Researcher: The surface this nanobody covers is made of helix, strand and loop residues of a DUF2922 family protein from Enterococcus.

The target sequence is: MTKLVAIFKTSEGKSHSWSYANPDTTKQPSEVKGLLERFAGLKLFKKDNVVLFDTVESAEYVETIETPIF

The starting nanobody is: QLQLVESGGGLVQAGGSMRLSCAASGTIDDYVVGWHRQAPGKQRELVAKIFLDIPLYDDSVKGRFTISRDNTKNTVYLQMNSLKVEDTAVYYCAARSVLDEYTRYWGQGTQVTVSS

The two are predicted to dock like this:
């Protein structure tokens, strides 16, 4: 199972982690970075005048492999 | 060209529930997809939008409506509960490209009628 995990900052400078299950893994890392940066640039998601996804600090794919022994 | 097809609209009694579907002709991972509604004589207004799994709701529908998506079907859903007569409108699916701010697509609309 693969998740896309990103760290965003709010417009108040607070960091928060976001994860997304089963992302499209056929994109190159630079394409994923570009998508998340452009999403943050749109400033479309606000709560109480705080932009929730103001900048993206990092992103990674996290793959979990569970091999049963029993 | 992304095509959007709405379905699921119809007549429902106040207090009832209904689910709208918006089927996209391709991946929607690069889009903010949302539902807008337009009642007769009123301006079209945002109801809810979603990017990947991040939703945002208009205050008038919070707690009653849930937007979600099924990545395997390129489909966005609007679950509408506790429906009110004031929710009566044509509901439109829209997709706005994250990568190209000038690219936006609209569906044909589906009528939702809530009877008292």
């Amino acid at each position: 199972m693969t998740k896309l995990v990103a760290i965003f900052k709010t417009s108040e400078g607070k960091s928060h982690s976001w994860s997304y299950a089963n992302p499209d893994t056929t994109k190159q890392p630079s394409e994923v970075k570009g998508l998340l940066e452009r999403f943050a640039g749109l400033k479309l998601f606000k709560k109480d005048n705080v932009v929730l996804f103001d900048t993206v600090e990092s992103a990674e794919y996290v793959e979990t492999i569970e091999t049963p022994i029993f | 060209q992304l095509q959007l097809v709405e379905s699921g609209g119809g007549l429902v009694q106040a207090g009832g529930s209904m689910r709208l579907s918006c089927a996209a002709s391709g991946t929607i991972d690069d889009y903010v997809v949302g539902w807008h509604r337009q009642a007769p004589g009123k301006q079209r207004e945002l109801v809810a939008k979603i990017f990947l799994d991040i939703p945002l709701y208009d205050d008038s529908v919070k707690g009653r409506f849930t937007i979600s998506r099924d990545n395997t079907k390129n489909t966005v859903y609007l679950q509408m509960n506790s429906l009110k007569v004031e929710d009566t409108a044509v509901y439109y699916c829209a997709a706005r490209s994250v990568l190209d701010e000038y690219t936006r697509y609209w569906g044909q609309g589906t009528q939702v009628t809530v009877s008292s």

Modeller: That surface includes target Trp18 and Tyr20 on a strand, helical Leu35, Arg38, Phe39 and Leu42, and loop residues Leu44, Phe45 and Phe53. Numbering runs sequentially along each chain, without an antibody scheme. All structures and binding effects here are computed predictions, not laboratory measurements.

Researcher: The first step is Leu99Pro in the binder's CDR3. Is it likely to harm binding?

Modeller: Yes, it is predicted to be harmful, so the starting design remains the current lead. Binder Leu99 rests against target Leu35, and its backbone hydrogen-bonds to target Arg38. The proline variant has no reliable pose, but its ring may distort the backbone that makes this bond.

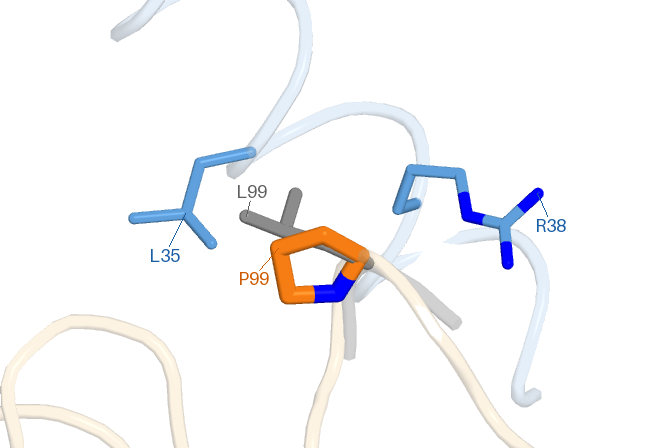
Leu99Pro beside target Leu35 and Arg38, with the old side chain gray, the new one orange and target residues blue. Dashes in these pictures mark polar contacts in a single prediction; the discussion ignores those that don't recur across predictions.

Researcher: Does Asp53Asn in CDR2 leave affinity intact?

Modeller: Predicted affinity actually increases, and this becomes the current lead. The aspartate hydrogen-bonds to target Trp18 and lies against Tyr20. Asparagine keeps both contacts, adding packing against Trp18 and a hydrogen bond to the backbone of target Ser19. Binder Asn71 also settles against Tyr20. An amide can donate hydrogen bonds, which probably suits this strand.

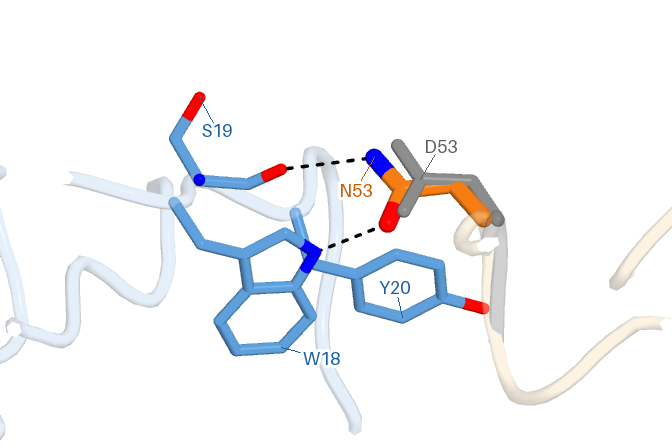
Asp53Asn with target Trp18, Ser19 and Tyr20.

Researcher: Does Arg96Asp in CDR3 do anything to binding at all?

Modeller: Yes, it weakens predicted binding and is dropped. The arginine only grazes target Leu42, and aspartate makes no lasting contact. Binder Asn71 gains a hydrogen bond to the backbone of target Ala21, but binder Val98 loses target Leu42, and binder Leu99 loses its bond to target Arg38. Arg96 may therefore help position CDR3.

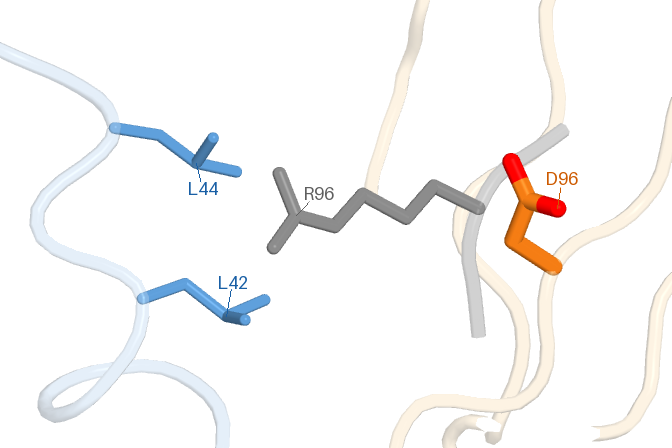
Arg96Asp with target Leu42 and Leu44.

Researcher: Up, down or flat: how does Val98Lys in CDR3 affect binding?

Modeller: Sharply down in the prediction, so valine stays. It nestles among target Leu35, Arg38, Phe39 and Leu42, with a backbone hydrogen bond to Arg38. The lysine variant cannot be placed with confidence. A long, positive side chain probably fits badly in a greasy patch bordered by arginine.

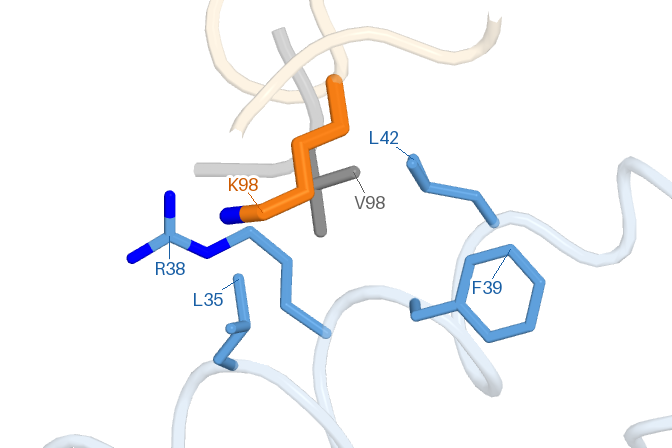
Val98Lys with target Leu35, Arg38, Phe39 and Leu42.

Researcher: Is Leu56Gly in CDR2 likely to be harmful?

Modeller: No, it is predicted to help, and it joins Asp53Asn in the current lead. Leucine leans on target Phe45, whereas glycine hardly reaches it, and binder Asn71 stops packing against target Tyr20. These lost contacts do not explain the gain. Removing bulk might let the loop sit more comfortably.

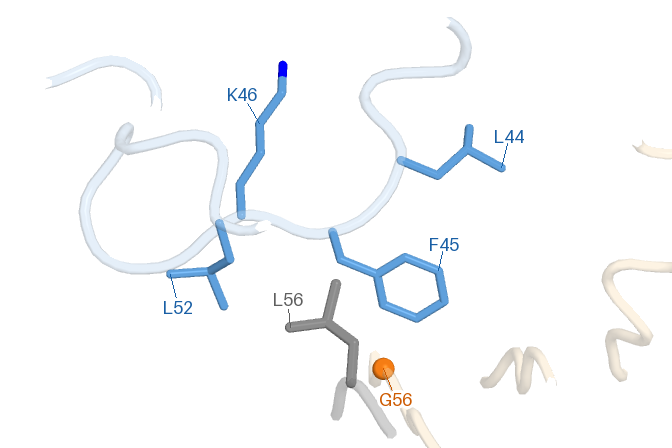
Leu56Gly with target Leu44, Phe45, Lys46 and Leu52.

Researcher: Does affinity survive Val98Asp in CDR3?

Modeller: No, computed affinity drops steeply, and the current lead stands. Aspartate still meets target Leu35 and Arg38, with a backbone hydrogen bond to the latter, but gives up valine's contacts with Phe39 and Leu42. Binder Leu99 also loses Leu35. With both charges faring badly, this position seems to need nonpolar packing.

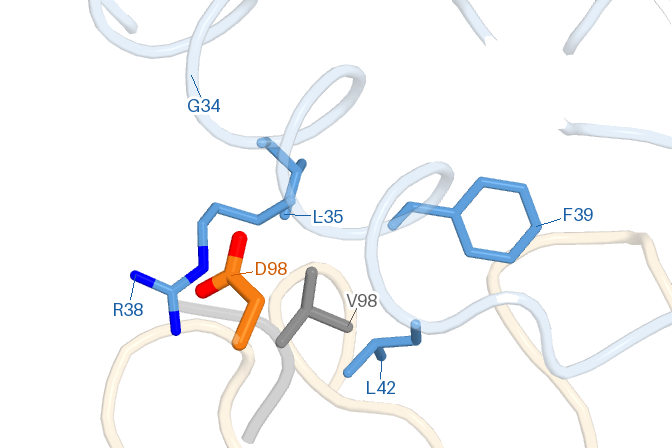
Val98Asp with target Gly34, Leu35, Arg38, Phe39 and Leu42.

Researcher: Does Ile54Leu in CDR2 make any difference?

Modeller: Yes, it weakens modelled binding, so isoleucine stays. Both side chains touch target Trp18, Phe39, Phe45 and Phe53, but with leucine, binder Asn53 no longer packs against Trp18. Moving the branch point may alter the fit in this aromatic cluster enough to disturb the neighboring residue.

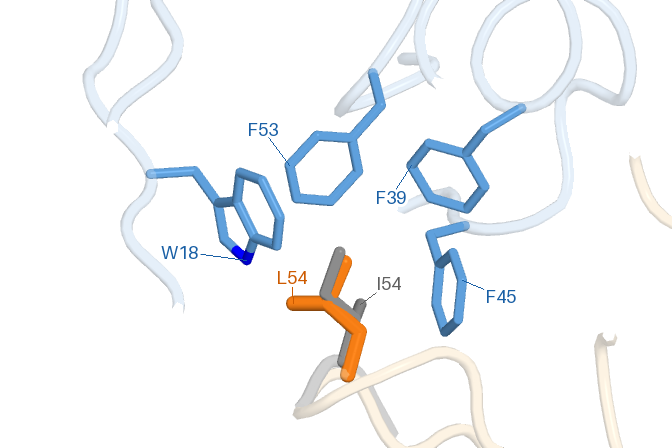
Ile54Leu with target Trp18, Phe39, Phe45 and Phe53.

Researcher: Does Phe51Met in CDR2 send binding up, down or nowhere?

Modeller: Far down, by prediction, and the mutation is set aside. The phenylalanine contacts target Leu35, Phe39 and Phe45, while methionine yields no dependable pose. It is hydrophobic too, so the position may call for the shape and rigidity of a ring.

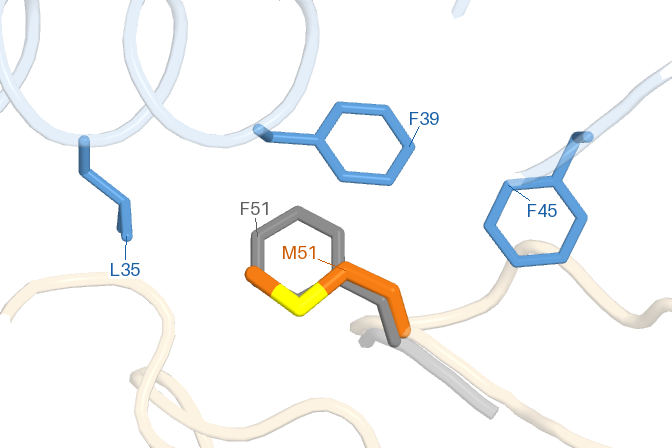
Phe51Met with target Leu35, Phe39 and Phe45.

Researcher: Is Phe51Tyr, at the same position, likely to hurt?

Modeller: Yes, the predicted harm is large, and phenylalanine remains. Of target Leu35, Phe39 and Phe45, tyrosine keeps only Phe39. A ring alone appears insufficient, perhaps because the added hydroxyl is hard to accommodate among nonpolar side chains.

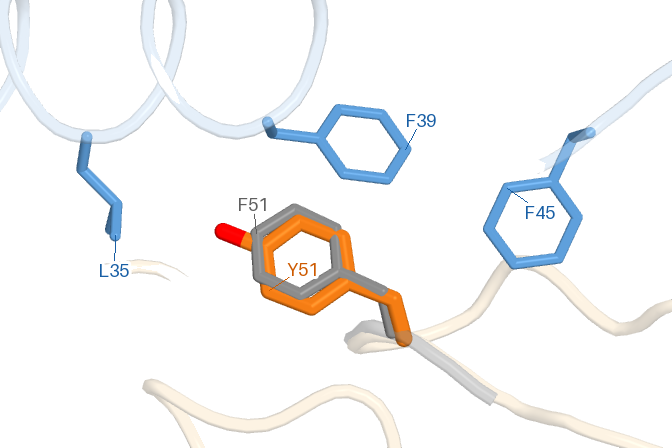
Phe51Tyr with target Leu35, Phe39 and Phe45.

Researcher: Does Leu52His in the binder's CDR2 leave affinity intact?

Modeller: No, expected affinity falls a long way, so the current lead is unchanged. The leucine lies against target Trp18 and Tyr20. The histidine variant has no trustworthy pose to inspect, but its polar ring is plausibly a poorer cover for those aromatic side chains.

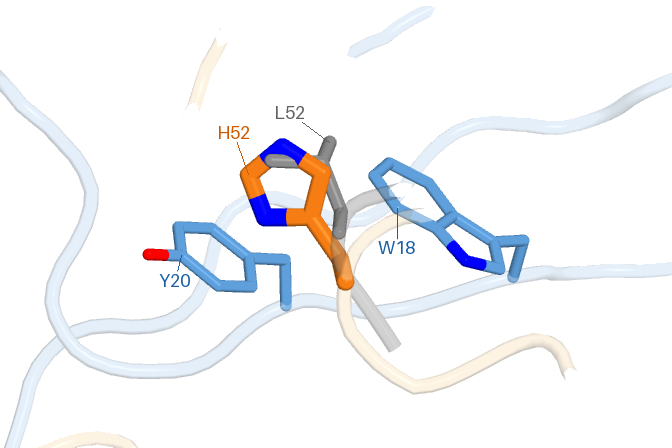
Binder Leu52His with target Trp18 and Tyr20.

Researcher: Does the next step, Pro55Thr in CDR2, do anything to binding?

Modeller: Yes, it strengthens predicted binding, making the current lead Asp53Asn/Pro55Thr/Leu56Gly. Proline and threonine both merely brush target Phe45. The other change brings binder Asp29 near the like charge of target Asp24, so the contacts offer no explanation. Release from proline's backbone constraint is one possibility.

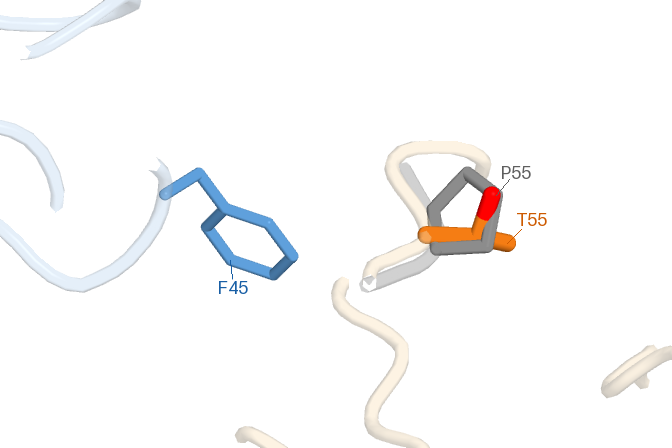
Pro55Thr with target Phe45.

Researcher: Up, down or flat for Phe51Lys in CDR2?

Modeller: Down, with a large computed loss, so it is discarded. In the current lead, Phe51 sits against target Leu35 and Phe39, while the lysine variant's placement is uncertain. Losing the ring and bringing a charge to that nonpolar surface are both likely costs.

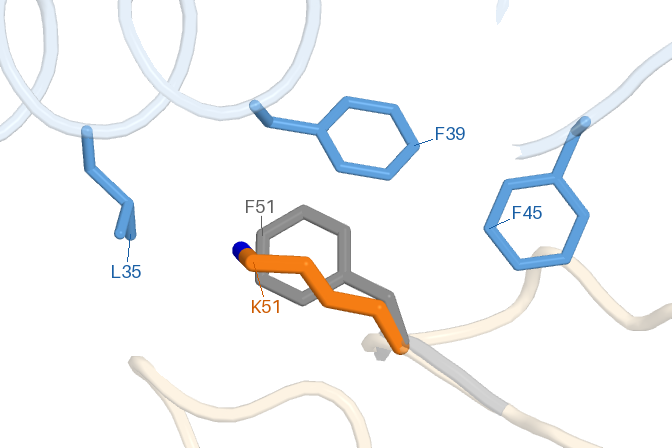
Phe51Lys, with the variant laid onto the earlier design's pose, beside target Leu35, Phe39 and Phe45.

Researcher: Is Gly56Ile in CDR2 likely to damage binding?

Modeller: Yes, it is predicted to do so severely, and glycine stays. Isoleucine presses against target Phe45, which glycine only skims, so the contact itself does not explain the loss. Since glycine also outperforms leucine, I infer that the loop benefits from smallness or backbone freedom here.

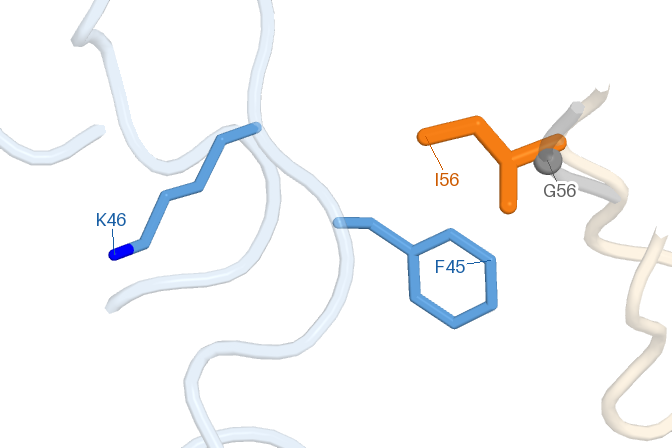
Gly56Ile with target Phe45 and Lys46.

Researcher: Is affinity preserved with Ile54Tyr in CDR2?

Modeller: No, modelled affinity drops greatly, and the current lead holds. Tyrosine keeps target Phe45 and Phe53 but trades Trp18 and Phe39 for target Leu52 and a hydrogen bond to target His16. The pose shifts. Binder Asp29 leaves target Asp24 and makes a backbone hydrogen bond to Trp18, while binder Asp30 meets target Trp18 and Tyr20. Binder Phe51 loses target Leu35, and binder Leu52 loses Tyr20. The larger ring seems to push the nanobody out of register.

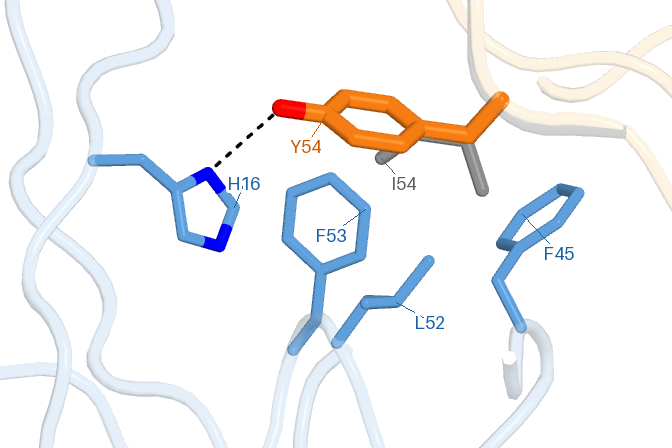
Ile54Tyr, with the old binder laid onto the new pose, beside target His16, Phe45, Leu52 and Phe53.

Researcher: Does Val98Gly in CDR3 change binding at all?

Modeller: Yes, predicted binding is much weaker, so valine is retained. Valine contacts target Leu35, Arg38, Phe39 and Leu42, whereas glycine just grazes Arg38 and Leu42. Binder Leu99 loses Leu35 as well. Binder Asp30 picks up Leu35, binder Val32 picks up Phe39 and Leu42, and binder Asp29 moves away from target Asp24, but these changes apparently cannot replace the missing side chain.

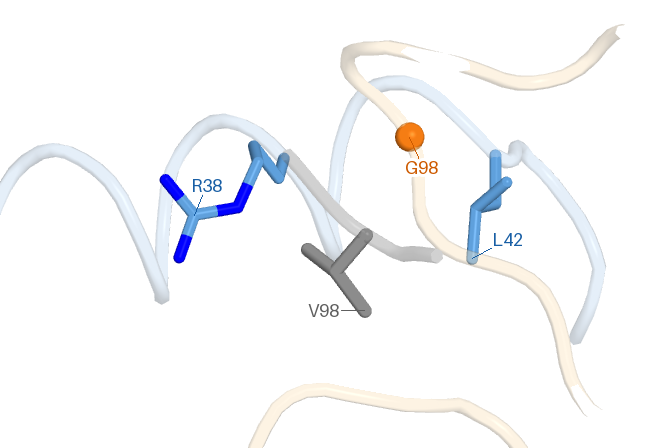
Val98Gly, with the old binder laid onto the new pose, beside target Arg38 and Leu42.

Researcher: How does Phe51Trp in CDR2 affect binding: up, down or flat?

Modeller: About flat in the prediction, so the current lead keeps phenylalanine. Tryptophan preserves the contacts with target Leu35 and Phe39 and adds Leu36, without clear benefit. Together with the other mutations here, this suggests a need for a largely nonpolar aromatic ring, with some latitude in size.

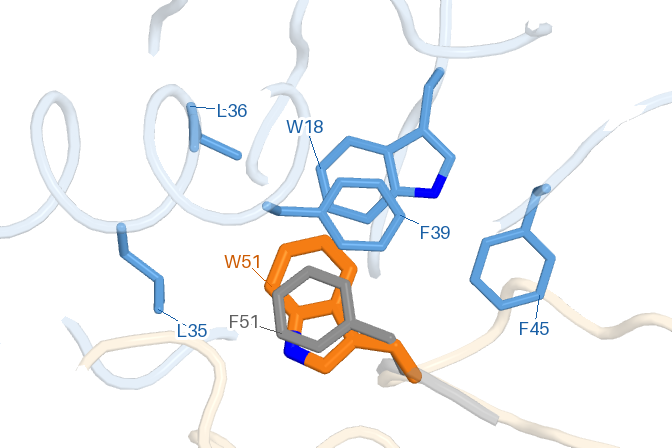
Phe51Trp with target Trp18, Leu35, Leu36, Phe39 and Phe45.

Researcher: Which design is best overall?

Modeller: Asp53Asn/Pro55Thr/Leu56Gly, which is predicted to bind far better than the start and has a confidently modelled interface.

Its sequence is: QLQLVESGGGLVQAGGSMRLSCAASGTIDDYVVGWHRQAPGKQRELVAKIFLNITGYDDSVKGRFTISRDNTKNTVYLQMNSLKVEDTAVYYCAARSVLDEYTRYWGQGTQVTVSS

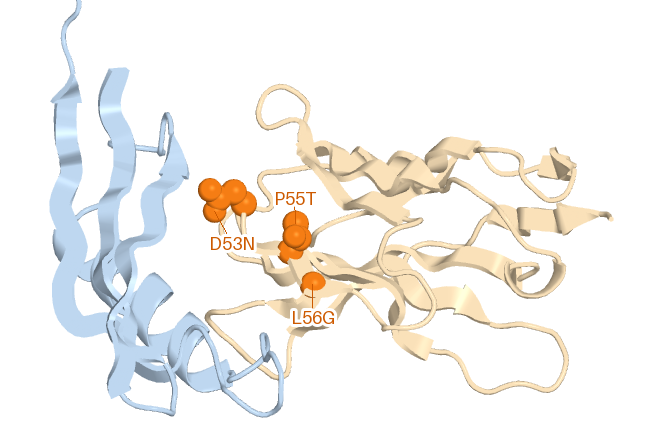
The whole final complex, with the target pale blue, the binder pale orange and the side chains that differ from the start as orange spheres.

Researcher: What does this target want from a binder?

Modeller: The predictions favor closely fitted nonpolar side chains in CDR2 and CDR3. That means phenylalanine or tryptophan at binder position 51 against target Leu35 and Phe39, leucine at 52 over target Trp18 and Tyr20, isoleucine at 54 in the aromatic cluster, and Val98 and Leu99 along the target helix. They also favor asparagine at 53 to hydrogen-bond with the strand, and Thr55, Gly56 and Arg96, which may act through loop shape.

Binder Asp30 forms a salt bridge with target Lys27, binder Lys49 hydrogen-bonds to the backbone of target Leu44, and binder Asn71 to target Tyr20, though no step tests their worth.

The predictions argue against charge or glycine at binder position 98, methionine, tyrosine or lysine at 51, histidine at 52, tyrosine or even leucine at 54, bulky aliphatic side chains at 56, aspartate at 96 and proline at 99.